Substitutions in a nanobody against a primase-related protein

Our starting design was a 119-residue nanobody, modelled with its CDR3 loop lying across a strand and neighboring loops of the target, a DNA primase/nucleoside triphosphatase C-terminal domain-containing protein from Enterobacterales. Every structure and binding effect you will meet here was computed, and none was measured.

Target: MQTFRDPMTARTLLQSQQNSDEALCIKRDADPTFDFCGYLEALPEPDGMYMGNANIIPRQPRLYLYHAYLVYMEAHGYRNALSLTMFGKGLSAMLKEYGLNYDKRRTNQGMQTNLALREESNADWLPKCDEPTAT

Starting nanobody: QVQLVESGGGLVQAGGTLKLSCAASGSTSNIQSMAWYRQAPGKQRELVASISSSGTTYYADSVKGRFTISKDNAENTLYLRMNSLKPEDTAVYYCKARLLTPYEFLNYWGQGTQVTVSS

Predicted starting complex, target first:
């Protein structure tokens, strides 16, 4: 949970964030793939979501970044999702607009990114994961 | 399910030392990484240090050289040794565990422990 505890300092920070948020909001309204990136945060090491691809079945949008992107596009009615190649090529530039560094590494389970879904984001378009909590 | 319990916070003079602990219990075999975060009044929660299951560590620039993260795998306990503490280090410190399941990554958080550094 993010809160401001000093009203005068928080007001100054909020005004600066509002100006940046207005510029990002305009871009998010204009570009669905850019908007999707606004749900992401960057980790210090590439131990975040795997990139994945369209051939992995079933979709696991909480595990594979590209699956999350496809689910986002479908949930919002967009038919023009980028291919994996074009999505990957555009990621670093789009994330830089949000102030985020992008990193990745090859693993035995595929390409792993430093990206994760932001916990404070309201990603309603993700399906719920009903994992058993007791065995 | 993983439960995290922090301890070791308190009041300390500037220049002093504290050691935070975070005991992990439950299904700890799936933990991919653990980390310490902190949140000062009026600020966003920020990453302080992290350690992966392979032992790779990361430190925020503001704490490099002063703080040391470590993990005792036999006890499933994460530590943060904080040296040369400054008033700017005053915050609630949270332990976080990131787990990989076959379906998703999960984040578990501790309750937080207050660290107050007086000048």
């Amino acid at each position: 949970m993010q809160t401001f505890r000093d009203p005068m300092t928080a007001r100054t920070l909020l005004q600066s964030q509002q100006n940046s948020d207005e510029a990002l909001c305009i871009k998010r309204d204009a570009d669905p793939t850019f908007d999707f990136c606004g749900y992401l945060e960057a980790l210090p090491e590439p131990d975040g979501m795997y990139m994945g691809n369209a051939n992995i079945i079933p979709r696991q949008p909480r595990l594979y970044l590209y699956h999350a992107y496809l689910v986002y596009m479908e949930a919002h009615g967009y038919r023009n999702a980028l291919s994996l190649t074009m999505f990957g090529k555009g990621l670093s530039a789009m994330l830089k607009e949000y102030g985020l560094n992008y990193d990745k590494r090859r693993t035995n389970q595929g390409m792993q990114t430093n990206l994760a879904l932001r916990e404070e984001s309201n990603a309603d378009w993700l399906p719920k994961c009903d994992e058993p909590t007791a065995t | 399910q993983v439960q995290l319990v922090e301890s070791g916070g308190g009041l300390v003079q500037a220049g002093g030392t504290l050691k935070l602990s975070c005991a992990a219990s439950g299904s700890t075999s799936n933990i991919q990484s653990m980390a310490w975060y902190r949140q000062a009044p009026g600020k966003q929660r920020e990453l302080v240090a992290s350690i992966s299951s392979s032992g790779t560590t990361y430190y925020a620039d503001s704490v490099k050289g002063r703080f040391t993260i470590s993990k005792d795998n036999a006890e499933n306990t994460l530590y943060l040794r904080m040296n040369s503490l400054k008033p700017e280090d005053t915050a609630v410190y949270y332990c976080k565990a990131r787990l990989l399941t076959p379906y998703e990554f999960l984040n578990y958080w501790g309750q937080g422990t207050q660290v107050t550094v007086s000048s």

We numbered each chain sequentially, without an antibody scheme. In CDR3, Phe105 rested on the target's Gly48, Met49, Tyr50 and Leu63, while Leu100 also met the target's Tyr50. The binder's Asn107 and Trp109 hydrogen-bonded to target Glu119, and its Leu47 and Tyr58 leaned against target Pro44. Each mutant was made from, and compared with, the best design so far, which we called the reference.

1. We began with p.Ser50Lys and p.Asn107Gly, and predicted affinity fell sharply. Ser50, in CDR2, had only grazed target Pro44, while Asn107, in CDR3, had hydrogen-bonded to target Glu119. The mutant could not be placed reliably. Added bulk and a lost bond were both plausible causes.

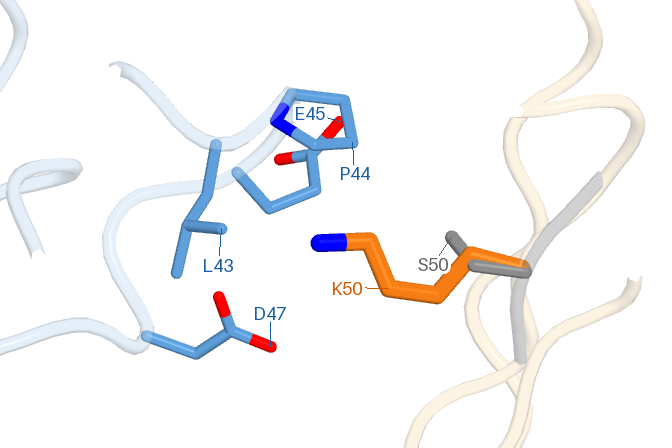
Here p.Ser50Lys is overlaid on the earlier pose near target Pro44 and Glu45, with the old side chain gray, the new one orange and target residues blue. In every panel, a dashed line is a polar contact in that particular model; only those that persist from model to model count as bonds in the text.

2. The CDR3 pair p.Arg98Leu and p.Glu104Asp ranked far lower. Arg98 had touched target Leu43 and bonded to the backbone of target Asp47, and Glu104 had lain against target Arg62 and Cys129. Leucine's side chain cannot hydrogen-bond, and aspartate has less reach than glutamate. Either might explain the uncertain pose.

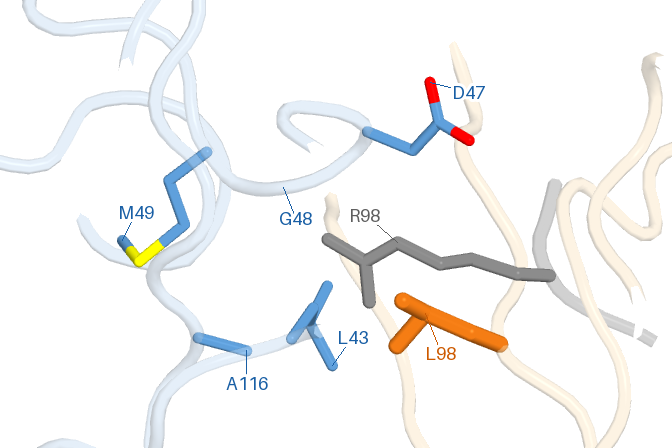
Substitution p.Arg98Leu is shown with target Leu43, Asp47 and Gly48.

3. On its own, p.Asn107Gly was disfavored by the calculation. Glycine removed the amide that had bonded to target Glu119, and no dependable pose emerged. The drop was smaller than in mutant 1, suggesting that Lys50 had done additional harm there.

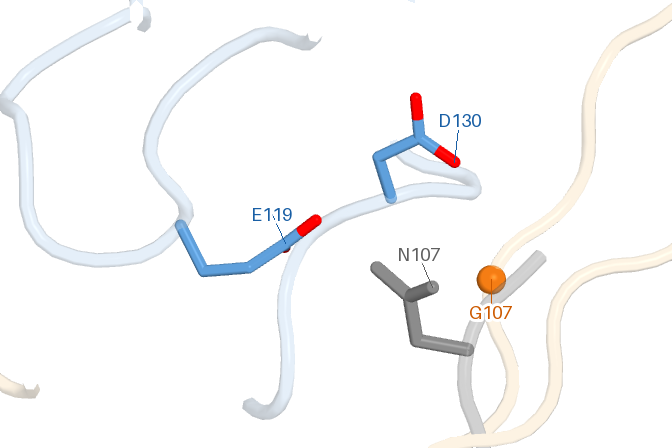
Here is p.Asn107Gly with target Glu119 and Asp130.

4. Next came p.Tyr58Lys with p.Tyr103Phe, computed to be strongly unfavorable. Tyr58, in CDR2, had covered target Pro44, while Tyr103, in CDR3, had brushed target Gln60, Arg62 and Leu63. One ring became a charged chain and the other lost its hydroxyl. With the pose unresolved, we could not apportion blame.

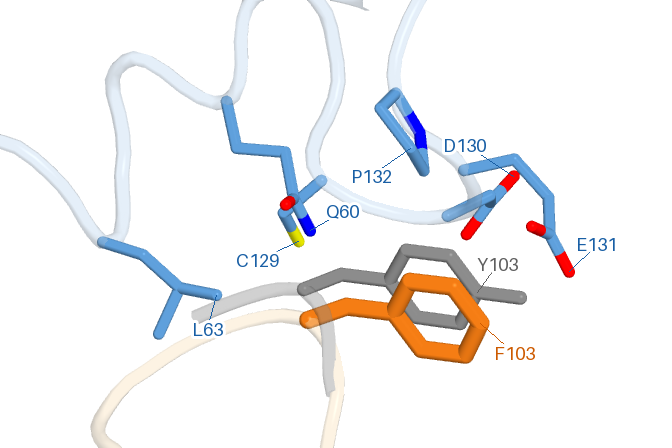
Substitution p.Tyr103Phe appears with target Gln60, Leu63 and Glu131.

5. With p.Tyr58Arg alone, predicted affinity fell. Arginine bonded to the backbone of target Pro44, where tyrosine had rested against that residue. The binder's Ser50 gained a hydrogen bond to target Glu45, but its Asn107 lost close packing with target Glu119. New polar bonds apparently did not make up for nonpolar contact with the proline.

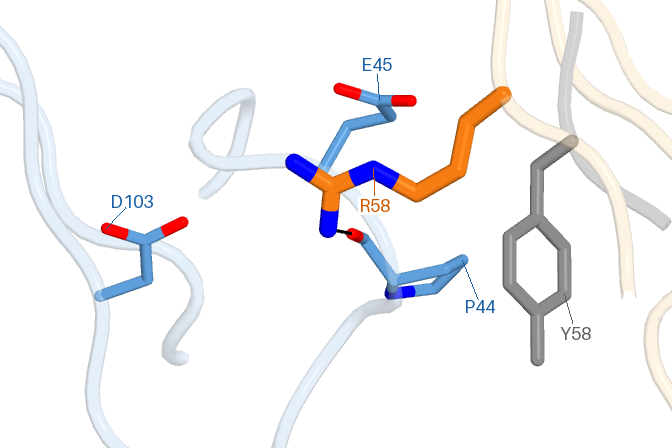
This view shows p.Tyr58Arg with target Pro44 and Glu45.

6. The calculation strongly disfavored p.Tyr103Asn together with p.Asn107Asp. The first removed a ring from the edge of the interface. The second put a negative charge where the amide had bonded to target Glu119, so repulsion was a possibility, although the placement was too uncertain to show it.

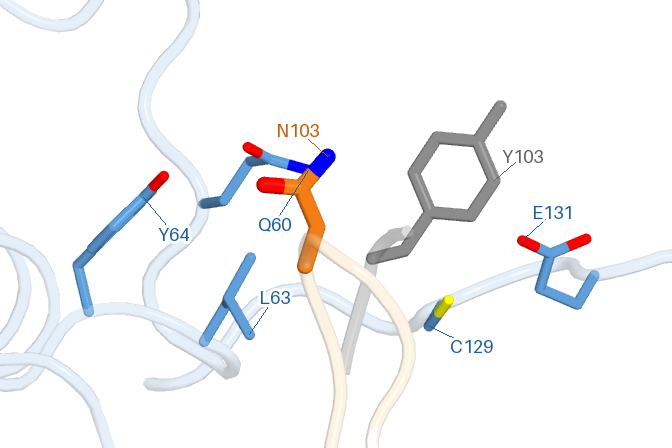
Overlaid on the earlier pose, p.Tyr103Asn is shown with target Gln60, Leu63 and Tyr64.

7. The mutant carrying p.Ser33Asn and p.Tyr103Arg ranked much lower. Ser33, in CDR1, had only skimmed target Asp47, and Tyr103 had been just as lightly engaged near target Arg62. No convincing complex was found, and those faint contacts did not explain so large a loss.

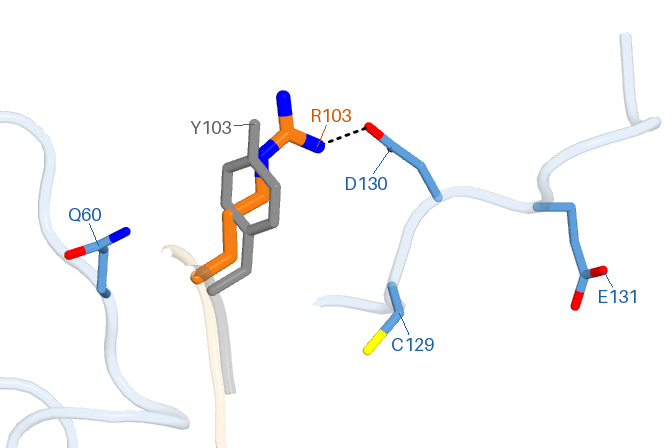
Here p.Tyr103Arg appears with target Gln60, Asp130 and Glu131.

8. We then came to p.Phe105Gln, and predicted affinity fell steeply. Phenylalanine had occupied the largely nonpolar patch of target Gly48, Met49, Tyr50 and Leu63. The glutamine mutant had no trustworthy pose, perhaps because an amide is costly to bury without suitable hydrogen-bond partners.

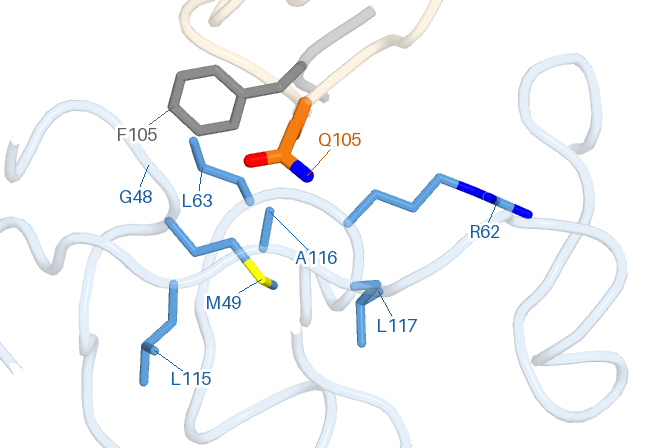
Substitution p.Phe105Gln is shown with target Gly48, Met49, Arg62 and Leu63.

9. Combining p.Leu100Val with p.Tyr103Asn was computed to be highly unfavorable. Leu100, in CDR3, had reached target Tyr50, which the shorter valine might have missed. But the ring at binder position 103 was also gone, and the unsettled pose could not separate the effects.

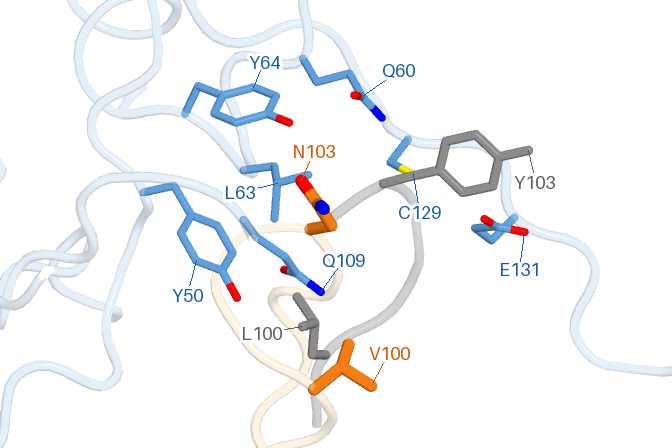
Substitutions p.Leu100Val and p.Tyr103Asn are overlaid on the earlier pose, with target Tyr50, Gln60 and Leu63.

10. Taken alone, p.Tyr103Asn ranked far lower. Again the nanobody could not be positioned with confidence, so this substitution could have sufficed to sink mutants 6 and 9. Tyrosine's light contacts with target Gln60, Arg62 and Leu63 did not explain this; it may have helped shape CDR3.

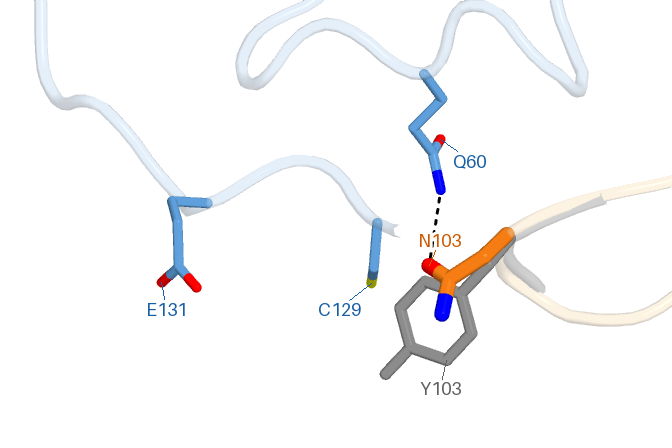
Here is p.Tyr103Asn with target Gln60, Cys129 and Glu131.

11. For p.Pro102Trp with p.Phe105Trp, predicted affinity fell a long way. The backbone of Pro102 had bonded to target Gln60, and Phe105 had filled the patch around target Met49. Two bulky indoles might have crowded the interface, or losing proline might have loosened CDR3. The pose was too doubtful to tell.

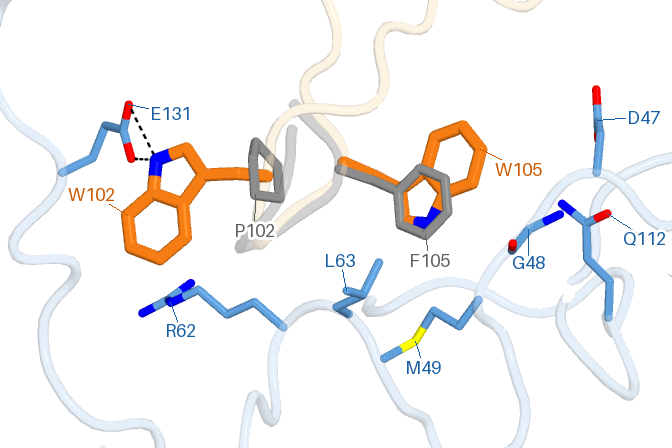
Substitutions p.Pro102Trp and p.Phe105Trp appear with target Gly48, Met49, Arg62 and Leu63.

12. The CDR3 neighbors p.Thr101Tyr and p.Pro102Gln were disfavored by the calculation. Threonine had grazed target Leu63, whereas tyrosine settled against target Pro132; glutamine lost the backbone bond to target Gln60. The nanobody shifted, its Leu47 leaving target Pro44. Its Ser54 and Thr56 bonded to target Glu45, and its Lys96 formed a salt bridge with target Glu41. Extra contacts had not meant a better design.

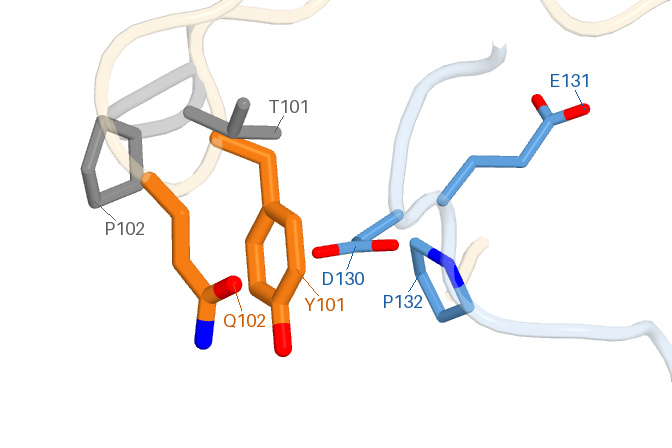
This view shows p.Thr101Tyr and p.Pro102Gln with target Asp130, Glu131 and Pro132.

13. With p.Gln32Thr and p.Tyr58Leu, predicted affinity rose, and this mutant became the reference. Thr32, in CDR1, still only brushed target Asp47, while Leu58 met target Leu43 as well as Pro44. The pose shifted: binder Tyr37 bonded to target Glu41, and binder Ser50 and Ser52 settled against target Pro44 and Glu45, respectively. Binder Leu47, Pro102 and Phe105 gave up contacts with target Pro44, Gln60 and Tyr50, respectively. Leucine plausibly suited this nonpolar spot better than lysine or arginine, though it was never tested alone.

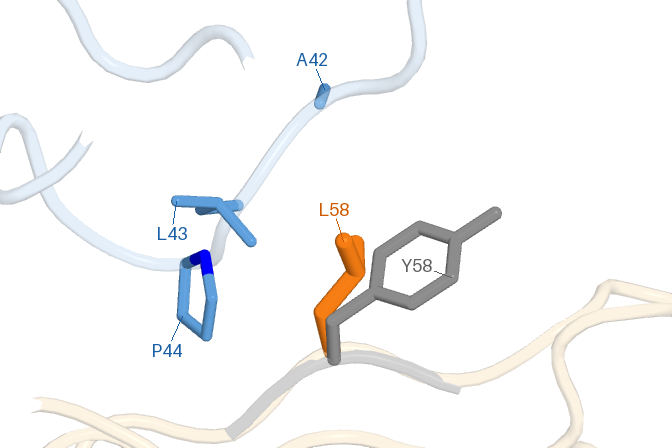
Here p.Tyr58Leu is shown with target Ala42, Leu43 and Pro44, the old binder overlaid on the new pose.

14. On that background, p.Phe105Val ranked higher and was carried forward. Phenylalanine had lain on target Gly48, Met49 and Leu63; valine sat against target Arg62 and Leu63. The nanobody shifted again, and its Arg98 bonded to the backbone of target Asp47 and met target Gly48. Unlike glutamine, valine kept the position nonpolar, and its smaller size may have let the loop settle closer.

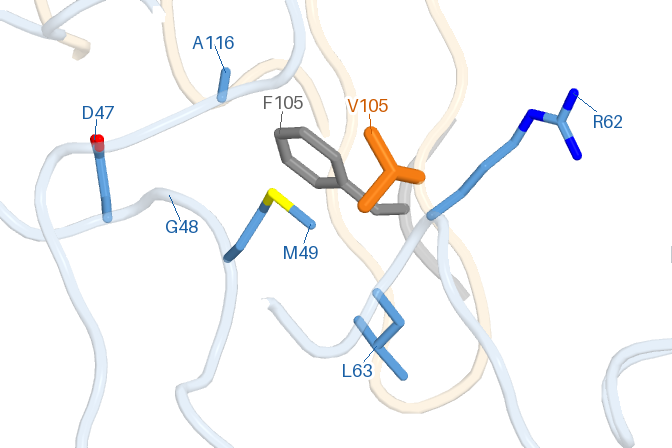
Substitution p.Phe105Val appears with target Gly48, Met49, Arg62 and Leu63.

15. The pair p.Ser33Ala and p.Arg98Lys was strongly disfavored by the calculation. Ala33 lost serine's faint touch on target Leu43. Lys98 kept contact with that leucine, reached target Ala116 and formed a salt bridge with target Glu41, but gave up target Asp47 and Gly48. Elsewhere, despite some gains, binder Leu58 left target Ala42 and binder Val105 left target Leu63. Those losses may have outweighed the salt bridge.

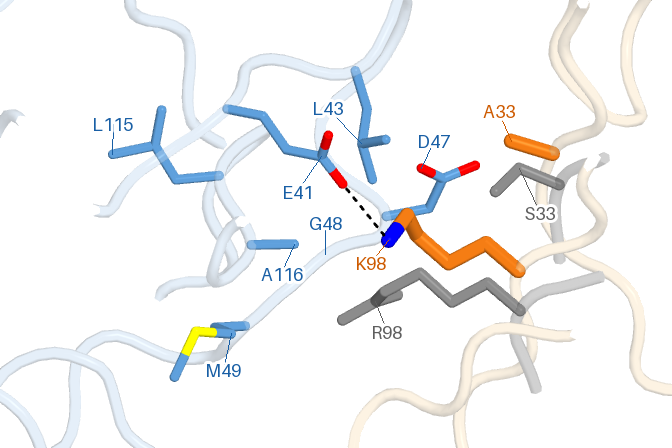
Substitutions p.Ser33Ala and p.Arg98Lys are shown with target Glu41, Leu43, Asp47 and Ala116.

16. We then had p.Arg98Tyr with p.Leu106Arg, which was computed to be favorable and became the reference. Tyr98 gave up arginine's contacts with target Asp47 and Gly48, but lay across target Glu41, Leu43 and Ala116 and hydrogen-bonded to that glutamate. Leu106, in CDR3, had had no consistent partner. Arg106 reached target Cys129 and Glu131, forming a salt bridge with the latter and a hydrogen bond to its backbone. As the pose shifted, binder Lys96 paired with target Glu120, while binder Pro102 and Tyr103 lost backbone bonds. Both new side chains seemed well matched to their surroundings, so neither could take sole credit.

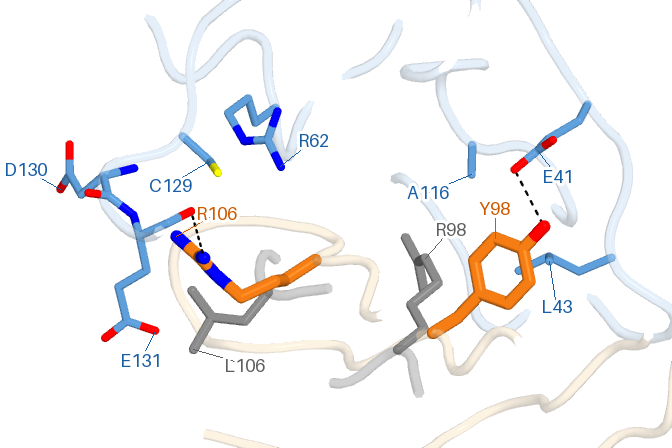
Here p.Arg98Tyr and p.Leu106Arg appear with target Glu41, Leu43, Ala116, Cys129 and Glu131.

17. With p.Ser54Gly, predicted affinity was essentially unchanged, and the reference stayed. Ser54, in CDR2, had hydrogen-bonded to target Glu45, while glycine made no lasting contact. That bond apparently contributed little, perhaps because binder Thr56 also engaged the same glutamate.

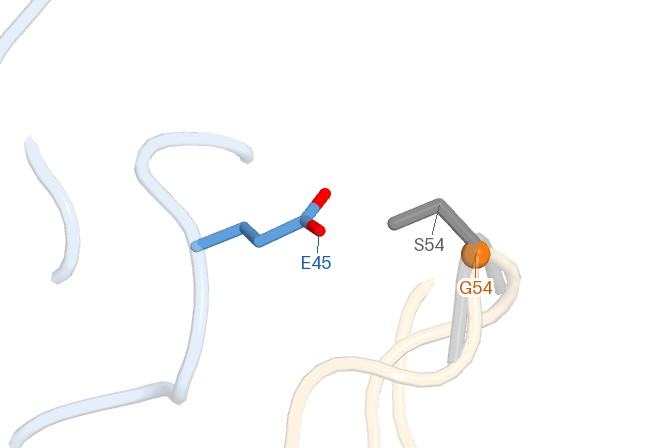
Substitution p.Ser54Gly is shown with target Glu45.

The best design overall was therefore mutant 16, carrying p.Gln32Thr, p.Tyr58Leu, p.Arg98Tyr, p.Phe105Val and p.Leu106Arg. It ranked far higher than the start, and its interface was predicted with confidence.

Final nanobody: QVQLVESGGGLVQAGGTLKLSCAASGSTSNITSMAWYRQAPGKQRELVASISSSGTTLYADSVKGRFTISKDNAENTLYLRMNSLKPEDTAVYYCKAYLLTPYEVRNYWGQGTQVTVSS

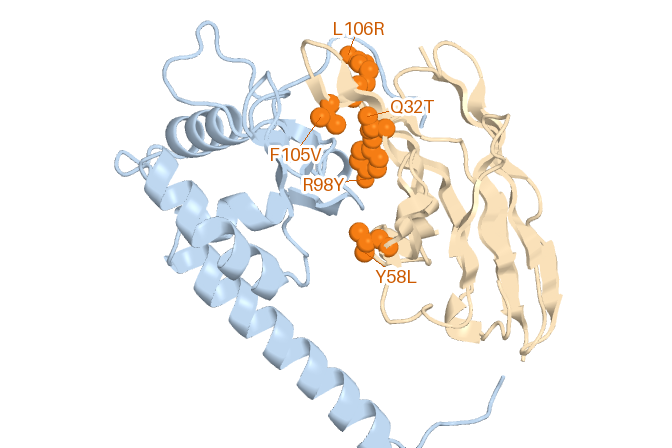
The whole final complex is shown with the target pale blue, the binder pale orange and the side chains that differ from the start as orange spheres.

So what did this target want? The predictions favored nonpolar contacts surrounded by partners for its glutamates. On the binder, that meant leucine at 58 against target Pro44, and a compact nonpolar residue at 105, where valine finally rested on target Gly48 and Met49 and made a backbone hydrogen bond with target Arg62. Tyrosine at 98, covering target Leu43 and Ala116 and bonding to Glu41, was favored together with arginine at 106, facing target Glu131. Around them, binder Lys96 bridged target Glu41 and Glu120, binder Glu104 paired with target Arg62, binder Leu100 met target Tyr50, and binder Asn107 bonded to target Glu119.

The predictions also favored keeping Tyr103, despite its light contacts, and tolerated losing the hydroxyl of Ser54. As single substitutions in the starting nanobody, they disfavored arginine at 58, asparagine at 103, glutamine at 105 and glycine at 107. Although the target's surface was rich in acids, added positive charge was not favored everywhere, and a new salt bridge was no guarantee of higher predicted affinity.